The target was a VOC domain-containing protein, and the binder a nanobody (VHH) of 122 residues. The site comprised a largely nonpolar helical surface, a neighbouring strand and the surrounding loops.

Target sequence: MKRRIALTTLLVADYDAAIAWYTGALGFQVLEDRALGEGKRWVVIGPGSTQDAGLLLAQPADAAQQARIGDQTGGRVDHFLYTDDFWRDHAAMQAFGVEFLETPREEPYGTVAVFRDLYGTKWDLLEPKQ

Starting nanobody sequence: QVQLQESGGGLVQPGGSLRLSCAASGFTFSDYGMSWVRQAPGEGREWVSYISANGDYTYYARSVKGRFTIARDNVKNTLYLLMDSLKSDDTAVYYCARFGKPKIGERAEIHWGQGTQVTVSS

Folding the sequences together gives this model.
């Protein structure tokens, strides 16, 4: 039996604004993008063409969901972006304007720094030790 | 070839107002979402505002929300940023940016203009 968590939902204010930010700032690709009618879209983004989990972009259906944009985990680190070259990606993200919340740390498990995305959601950028 | 030319920057006192313009050519302007991005001296870029292709959705960074207004004229192929209640922290070069439409398996390419300087000084 093969099972995996394929997608997690990311609430966004606008599909195209989010696509632009995540693909520009984080180097993500659009993996799927198709109309579902009534202005809804099925939009999946991710770091590449691997079997990794993707982010499903969803616009809020009501005011309660709107209030959760940027706050899906109540201020905890929401996502962990693993990289094969921390300093390459850190430099590219800073050049784009990504806000890093700390000086990068060298930990027993790897090189890491917390950053904020478009909506203020916290992420780890992490190069794990081999 | 995509061309983006900003104008309307200048020197202004705190509390003042400016209107930036970005003339677009070399592509079908109405097909693309557009942004204003700024960069202060010695700082990284900050994504200031975005407007969708048809103008139905706008986004503003928290630092400018309520003070800045993004607009577009798809007949004149022009993007605008109306800046009110300017503060010294708004001093930066402001760039017009066109967001690409990535195909499946691609990353967005962003086309940048040359920038226009806004200086808010006491």
């Amino acid at each position: 039996m093969k099972r995996r968590i394929a997608l997690t939902t990311l609430l966004v204010a606008d599909y195209d604004a989010a696509i632009a930010w995540y693909t520009g700032a984080l180097g993500f690709q659009v993996l799927e993008d198709r109309a579902l009618g009534e202005g809804k879209r099925w939009v999946v983004i991710g770091p590449g063409s691997t079997q990794d989990a993707g982010l499903l972009l969803a616009q809020p259906a009501d005011a309660a969901q709107q209030a959760r944009i940027g706050d899906q985990t109540g201020g905890r680190v929401d996502h962990f972006l693993y990289t094969d070259d921390f300093w390459r990606d850190h430099a590219a993200m800073q050049a784009f304007g990504v806000e890093f919340l700390e000086t990068p740390r060298e930990e027993p498990y790897g090189t890491v720094a917390v950053f904020r995305d478009l909506y203020g959601t916290k992420w780890d950028l992490l190069e794990p030790k081999q | 070839q995509v061309q983006l030319q900003e104008s309307g920057g200048g020197l202004v006192q705190p509390g003042g107002s400016l209107r930036l313009s970005c003339a677009a050519s070399g592509f079908t302007f109405s097909d693309y979402g557009m942004s204003w991005v700024r960069q202060a001296p010695g700082e990284g870029r900050e994504w200031v505002s975005y407007i969708s292709a048809n103008g139905d959705y706008t986004y503003y960074a928290r630092s400018v929300k309520g003070r800045f207004t993004i607009a577009r004229d798809n007949v004149k192929n022009t993007l605008y940023l109306l800046m009110d209640s300017l503060k010294s922290d708004d001093t930066a070069v402001y760039y017009c940016a066109r967001f690409g439409k990535p195909k499946i398996g691609e990353r967005a390419e962003i086309h940048w203009g040359q920038g226009t300087q806004v200086t808010v000084s006491s």

All structures and outcomes described here were predicted computationally and, although plausible, were not verified by experiment. Residues were numbered sequentially along each chain, not by an antibody scheme.

In the starting complex, nanobody framework residue Trp47 rested against target Trp21 and Leu118, while CDR2 covered target Ala13, Asp14 and Ala17. CDR3 crossed the target helix bearing Ala20 and Thr23 to reach the strand at Val30 to Glu32. Each mutant was built on, and compared with, the best design so far, termed the template.

## Mutant 1: Y57F and E106G

When introduced together, Y57F in CDR2 and E106G in CDR3 had no appreciable effect on predicted binding. Binder Phe57 retained the tyrosine's contact with target Ala13 and also reached Asp14. Binder Gly106 kept the hydrogen bond to target Val30, which involved only main-chain atoms. Elsewhere, binder Phe99 met target Phe96, and binder Arg107 lost its hydrogen bond to the target Gly27 backbone. Neither the hydroxyl nor the carboxylate appeared essential, although opposing effects could have cancelled. The template was unchanged.

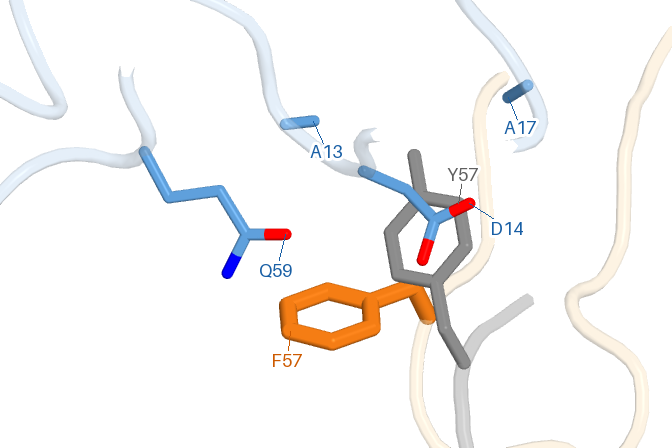
Binder replacement Y57F near target Ala13, Asp14 and Ala17, with the old side chain in gray, the new one in orange and target residues in blue. Each close-up shows one of several predicted models, with close polar atoms joined by dashes; the text follows the consensus of the predictions, so the two can differ.

## Mutant 2: G100S and I104V

In the mutant carrying G100S and I104V, both in CDR3, predicted recognition of the target was better. Binder position 100 made no consistent target contact as either glycine or serine. Binder Ile104 had touched target Leu31 and Glu32, whereas the shorter valine touched only Glu32. These contacts did not explain the gain. Serine may have restrained the loop, but this mutant could not separate the two replacements. Both entered the template.

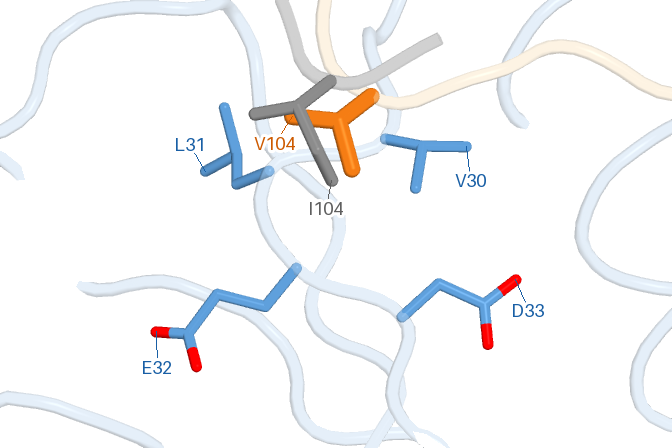
Binder replacement I104V beside target Val30, Leu31, Glu32 and Asp33.

## Mutant 3: V104L

Binding was modelled for V104L, which weakened it. Binder Leu104 lay against target Val30 instead of Glu32. Target Val30 in turn lost its contact with binder Pro102 and its main-chain hydrogen bond with binder Glu106. Binder Arg62 no longer lay near the like-charged target Arg116, but any relief was insufficient. Leucine branches farther from the backbone than valine or isoleucine, which may have altered how the loop sat on the strand. Valine was retained.

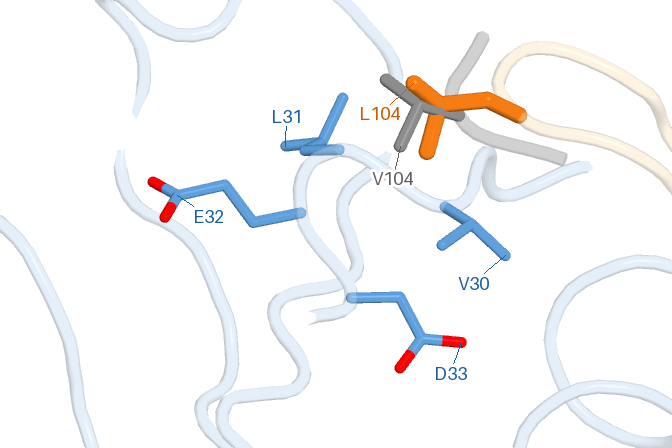
Binder replacement V104L alongside the target strand from Val30 to Asp33.

## Mutant 4: K101Q

After K101Q in CDR3, the nanobody was predicted to hold the target more tightly than the template did. Binder Lys101 had lacked a stable partner, whereas glutamine lay against target Asp16 and hydrogen-bonded to its backbone, a role well suited to a neutral amide. Binder Pro102 shifted its contact from target Val30 to Thr23, and binder Gly105 and Glu106 lost their main-chain bonds to target Val30. Closer engagement of the helix apparently outweighed the loss of strand pairing. K101Q was carried forward.

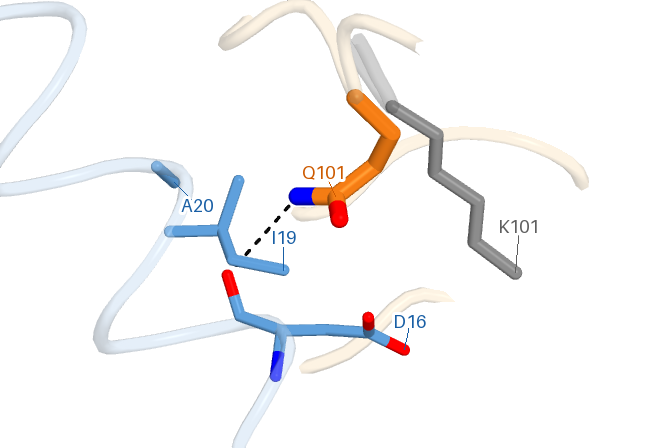
Binder replacement K101Q with target Asp16, Ile19 and Ala20.

## Mutant 5: I110L

When introduced into CDR3, I110L impaired predicted binding. Binder Ile110 had contacted target Gly24 and Phe96, but leucine reached only Phe96. Binder Gln101 also ceased to rest on target Asp16, although binder Gly105 regained its backbone bond to target Val30. Glycine leaves a shallow hollow on a helix, and isoleucine may have fitted this one better than its isomer. The replacement was discarded.

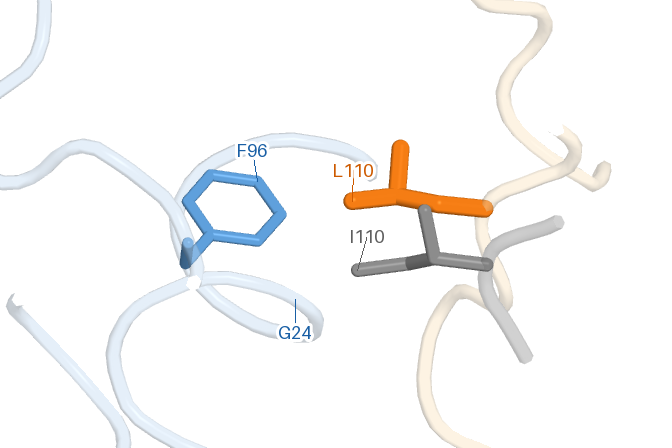
Binder replacement I110L near target Gly24 and Phe96.

## Mutant 6: Y50S

In the Y50S mutant, predicted recognition was far poorer. Binder Tyr50, in CDR2, had covered target Ala17. With serine, the nanobody could not be placed reliably on the target, so no new contacts could be assigned. A small polar side chain probably could not replace a broad ring over this alanine-rich surface. Tyrosine was kept.

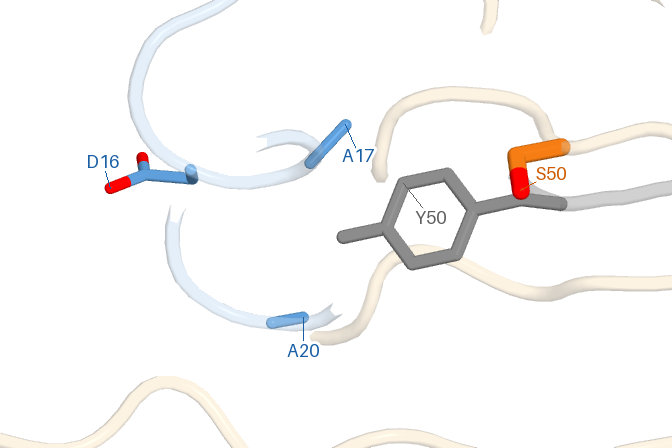
Binder replacement Y50S facing target Asp16, Ala17 and Ala20.

## Mutant 7: Q101F and I110M

Binding was computed for Q101F with I110M, a combination that hurt it severely. No dependable binding geometry emerged. Phenylalanine could not reproduce the side-chain hydrogen bond from binder Gln101 to the target Asp16 backbone, and flexible methionine may have fitted target Gly24 and Phe96 less well than binder Ile110. Either replacement could have been responsible, and neither was adopted.

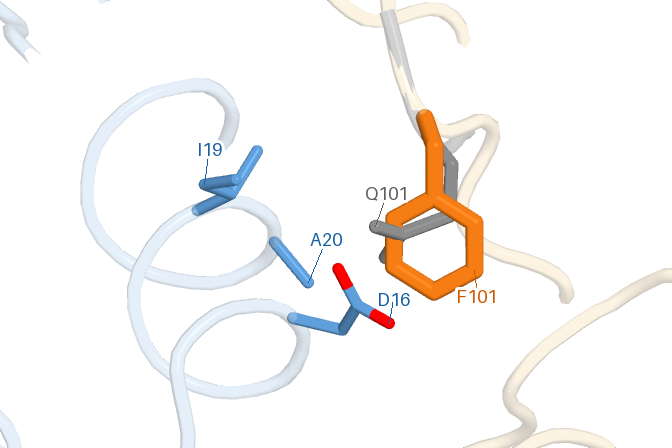
Binder replacement Q101F near target Asp16, Ile19 and Ala20.

## Mutant 8: F99Q and V104Y

After F99Q and V104Y in CDR3, the nanobody was expected to bind far more loosely than the template. Binder Phe99 had contacted target Ala20 and Phe96, and binder Val104 had lain against target Leu31 and Glu32 in this template. The mutant's position on the target was uncertain. A polar amide in nonpolar surroundings, a bulky ring against the strand, or both might have accounted for the loss. The template was kept.

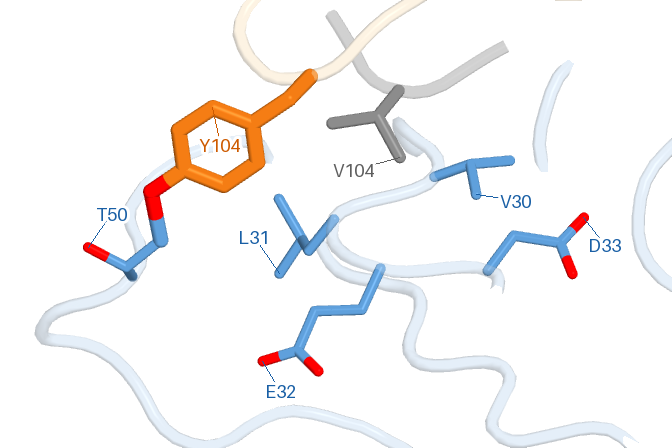
Binder replacement V104Y beside target Val30 to Asp33 and Thr50.

## Mutant 9: P102Y and V104Y

When introduced together, P102Y and V104Y greatly impaired predicted binding. Binder Pro102 had rested on target Ile19 and Thr23, and binder Val104 on the adjacent strand, but the mutant yielded no credible complex. The replacements removed proline's backbone constraint and added large rings that may have crowded the tip of CDR3. V104Y was shared with the preceding mutant, but its individual effect remained unresolved. Both replacements were rejected.

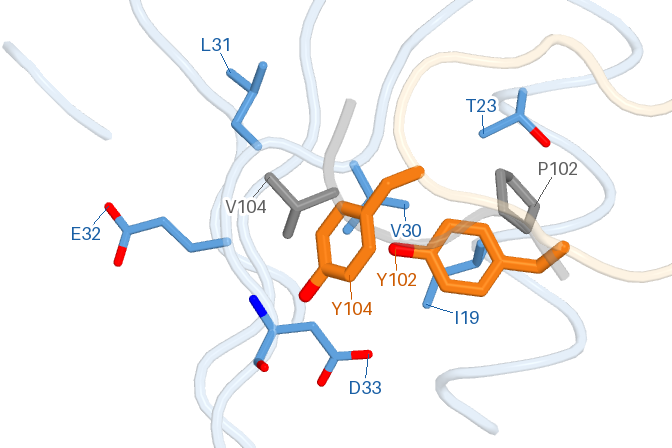
Binder replacements P102Y and V104Y with target Ile19, Thr23 and Val30 to Asp33.

## Mutant 10: S100Y

In the S100Y mutant, modelled recognition of the target was poorer. Binder Ser100 had only grazed target Ala20, and tyrosine found no lasting partner despite its reach. Binder Gly105 recovered its main-chain bond to target Val30, so the contacts offered little explanation for the decline. The ring may have been difficult to accommodate within the loop. Serine remained in the template.

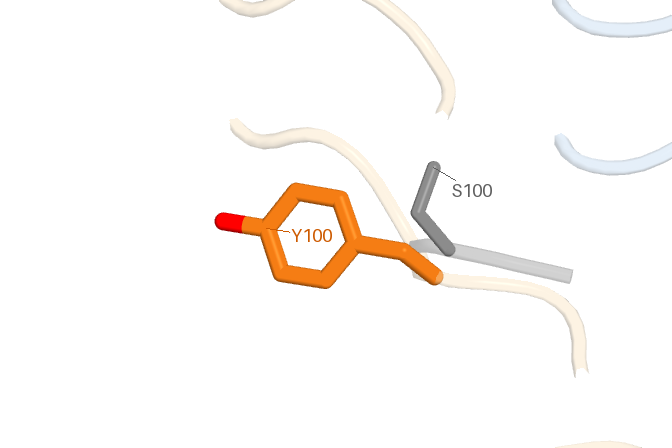
Binder replacement S100Y, with no target residue close enough to be drawn.

## Mutant 11: Y50F and Q101Y

Binding was modelled for Y50F with Q101Y, which together weakened it greatly. Binder Phe50 kept the contact with target Ala17 and added Ala20. Binder Tyr101 touched target Asp16 and Ile19, and hydrogen-bonded to target Asp33 instead of the Asp16 backbone. Binder Arg107 also gained a hydrogen bond to the target Gly27 backbone and a contact with target Gln29. These added contacts did not explain the outcome, which might have reflected the missing hydroxyl at binder position 50 or the bulk at 101. Neither replacement was kept.

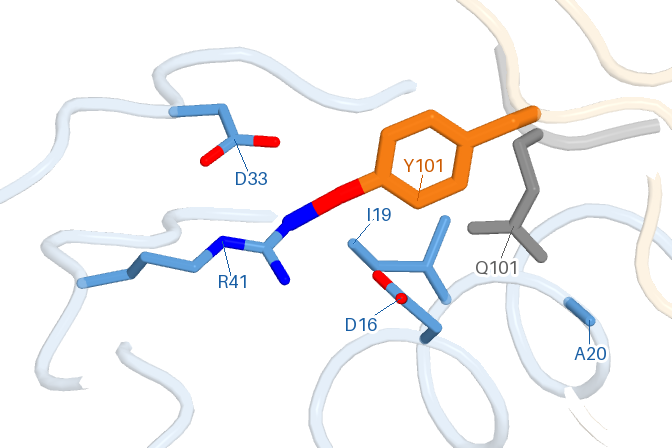
Binder replacement Q101Y among target Asp16, Ile19, Ala20, Asp33 and Arg41.

## Mutant 12: Y50V

After Y50V, the predicted hold on the target was much looser than the template's. Binder Val50 contacted target Leu118 instead of Ala17, and the nanobody shifted. Binder Tyr57 lost target Asp14 and Ala17, while framework Arg45 exchanged its hydrogen bond to the target Ala95 backbone for bonds to the backbone at Phe96 and Gly97. Together with Y50S, this suggested that the tyrosine helped seat CDR2 on the helix. The template was unchanged.

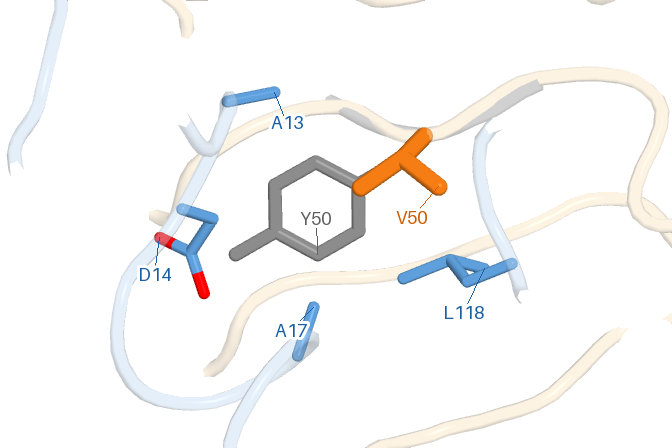
Binder replacement Y50V near target Ala13, Asp14, Ala17 and Leu118, with the old binder superimposed on the new pose.

## Mutant 13: F99A

When introduced into the template, F99A greatly improved predicted binding. Binder Phe99 had contacted target Ala20 and Phe96, whereas alanine only brushed Ala20. However, binder Tyr50 and Ser100 now settled against target Ala20, and the serine hydrogen-bonded to target Thr23. Binder Gln101 lost its interactions with target Asp16, and binder Pro102 its contact with target Ile19. Removing the ring probably allowed neighbouring residues to fit the helix more closely. F99A was carried forward.

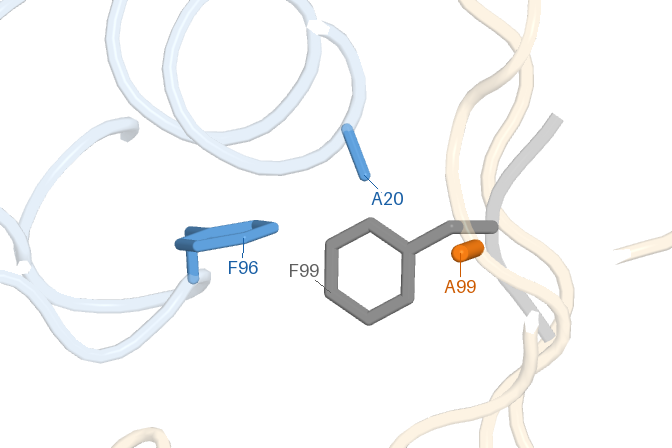
Binder replacement F99A near target Ala20 and Phe96.

## Mutant 14: V104F

In the V104F mutant, computed recognition was far poorer. Binder Val104 had fitted against target Leu31 and Glu32, but with phenylalanine no reliable arrangement of the complex was obtained. This single replacement supported the inference, consistent with the leucine and tyrosine mutants, that the position suited a compact, β-branched side chain. Valine was retained.

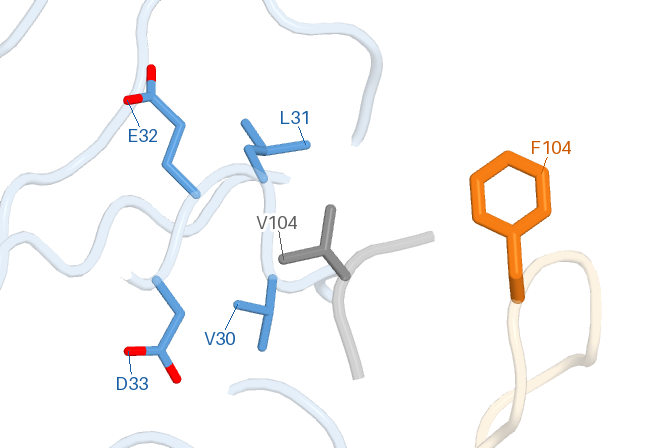
Binder replacement V104F beside target Val30 to Asp33, with the mutant superimposed on the template's pose.

## Mutant 15: S100G

Binding was computed for the reversion S100G, which hurt it. Binder Ser100 had contacted target Ala20 and Thr23 and hydrogen-bonded to the latter. Glycine made only marginal contact with target Ala20, which also lost its contact with binder Tyr50. Serine therefore contributed in the Ala99 background, probably through its hydroxyl and perhaps by limiting loop flexibility. It was kept.

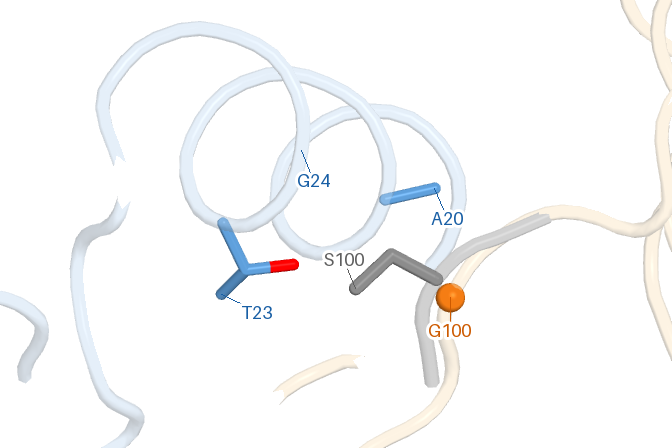
Binder replacement S100G near target Ala20, Thr23 and Gly24.

## Final design and target preferences

The best design was mutant 13, which carried F99A, G100S, K101Q and I104V. It was predicted to bind far better than the starting nanobody, and its interface was modelled with confidence.

Final nanobody sequence: QVQLQESGGGLVQPGGSLRLSCAASGFTFSDYGMSWVRQAPGEGREWVSYISANGDYTYYARSVKGRFTIARDNVKNTLYLLMDSLKSDDTAVYYCARASQPKVGERAEIHWGQGTQVTVSS

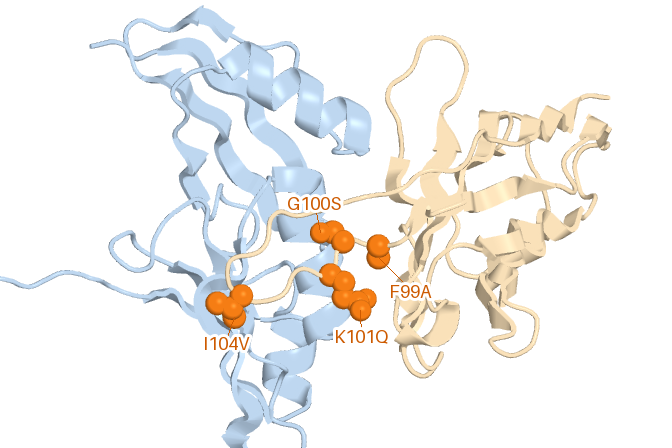
The final complex, with the target in pale blue, the binder in pale orange and side chains that differ from the start as orange spheres.

The modelled interface rested on aromatic residues from the framework and CDR2. Binder Trp47 and Trp112 met target Phe96, binder Trp47 and Tyr59 met target Leu118, and binder Tyr50 and Tyr57 covered the area around target Ala17. Of these, only positions 50 and 57 were varied. The predictions favored tyrosine at 50, whereas phenylalanine appeared tolerable at 57.

In CDR3, the predictions favored compact side chains: alanine at 99 beside target Ala20, serine at 100 to hydrogen-bond with target Thr23, valine at 104 against target Leu31 and Glu32, and isoleucine at 110 against target Gly24 and Phe96. Glutamine was preferred to lysine at 101, although its target contacts did not persist, and valine's advantage over isoleucine at 104 was never isolated.

The predictions disfavored small residues at binder position 50, the aromatic rings tested at 99, 100 and 104, and leucine at 104 or 110. Rings at 101 and 102 also fared poorly, but were examined only in double mutants. Overall, they favored a close fit of CDR3 to the target helix over added bulk or backbone pairing with target Val30.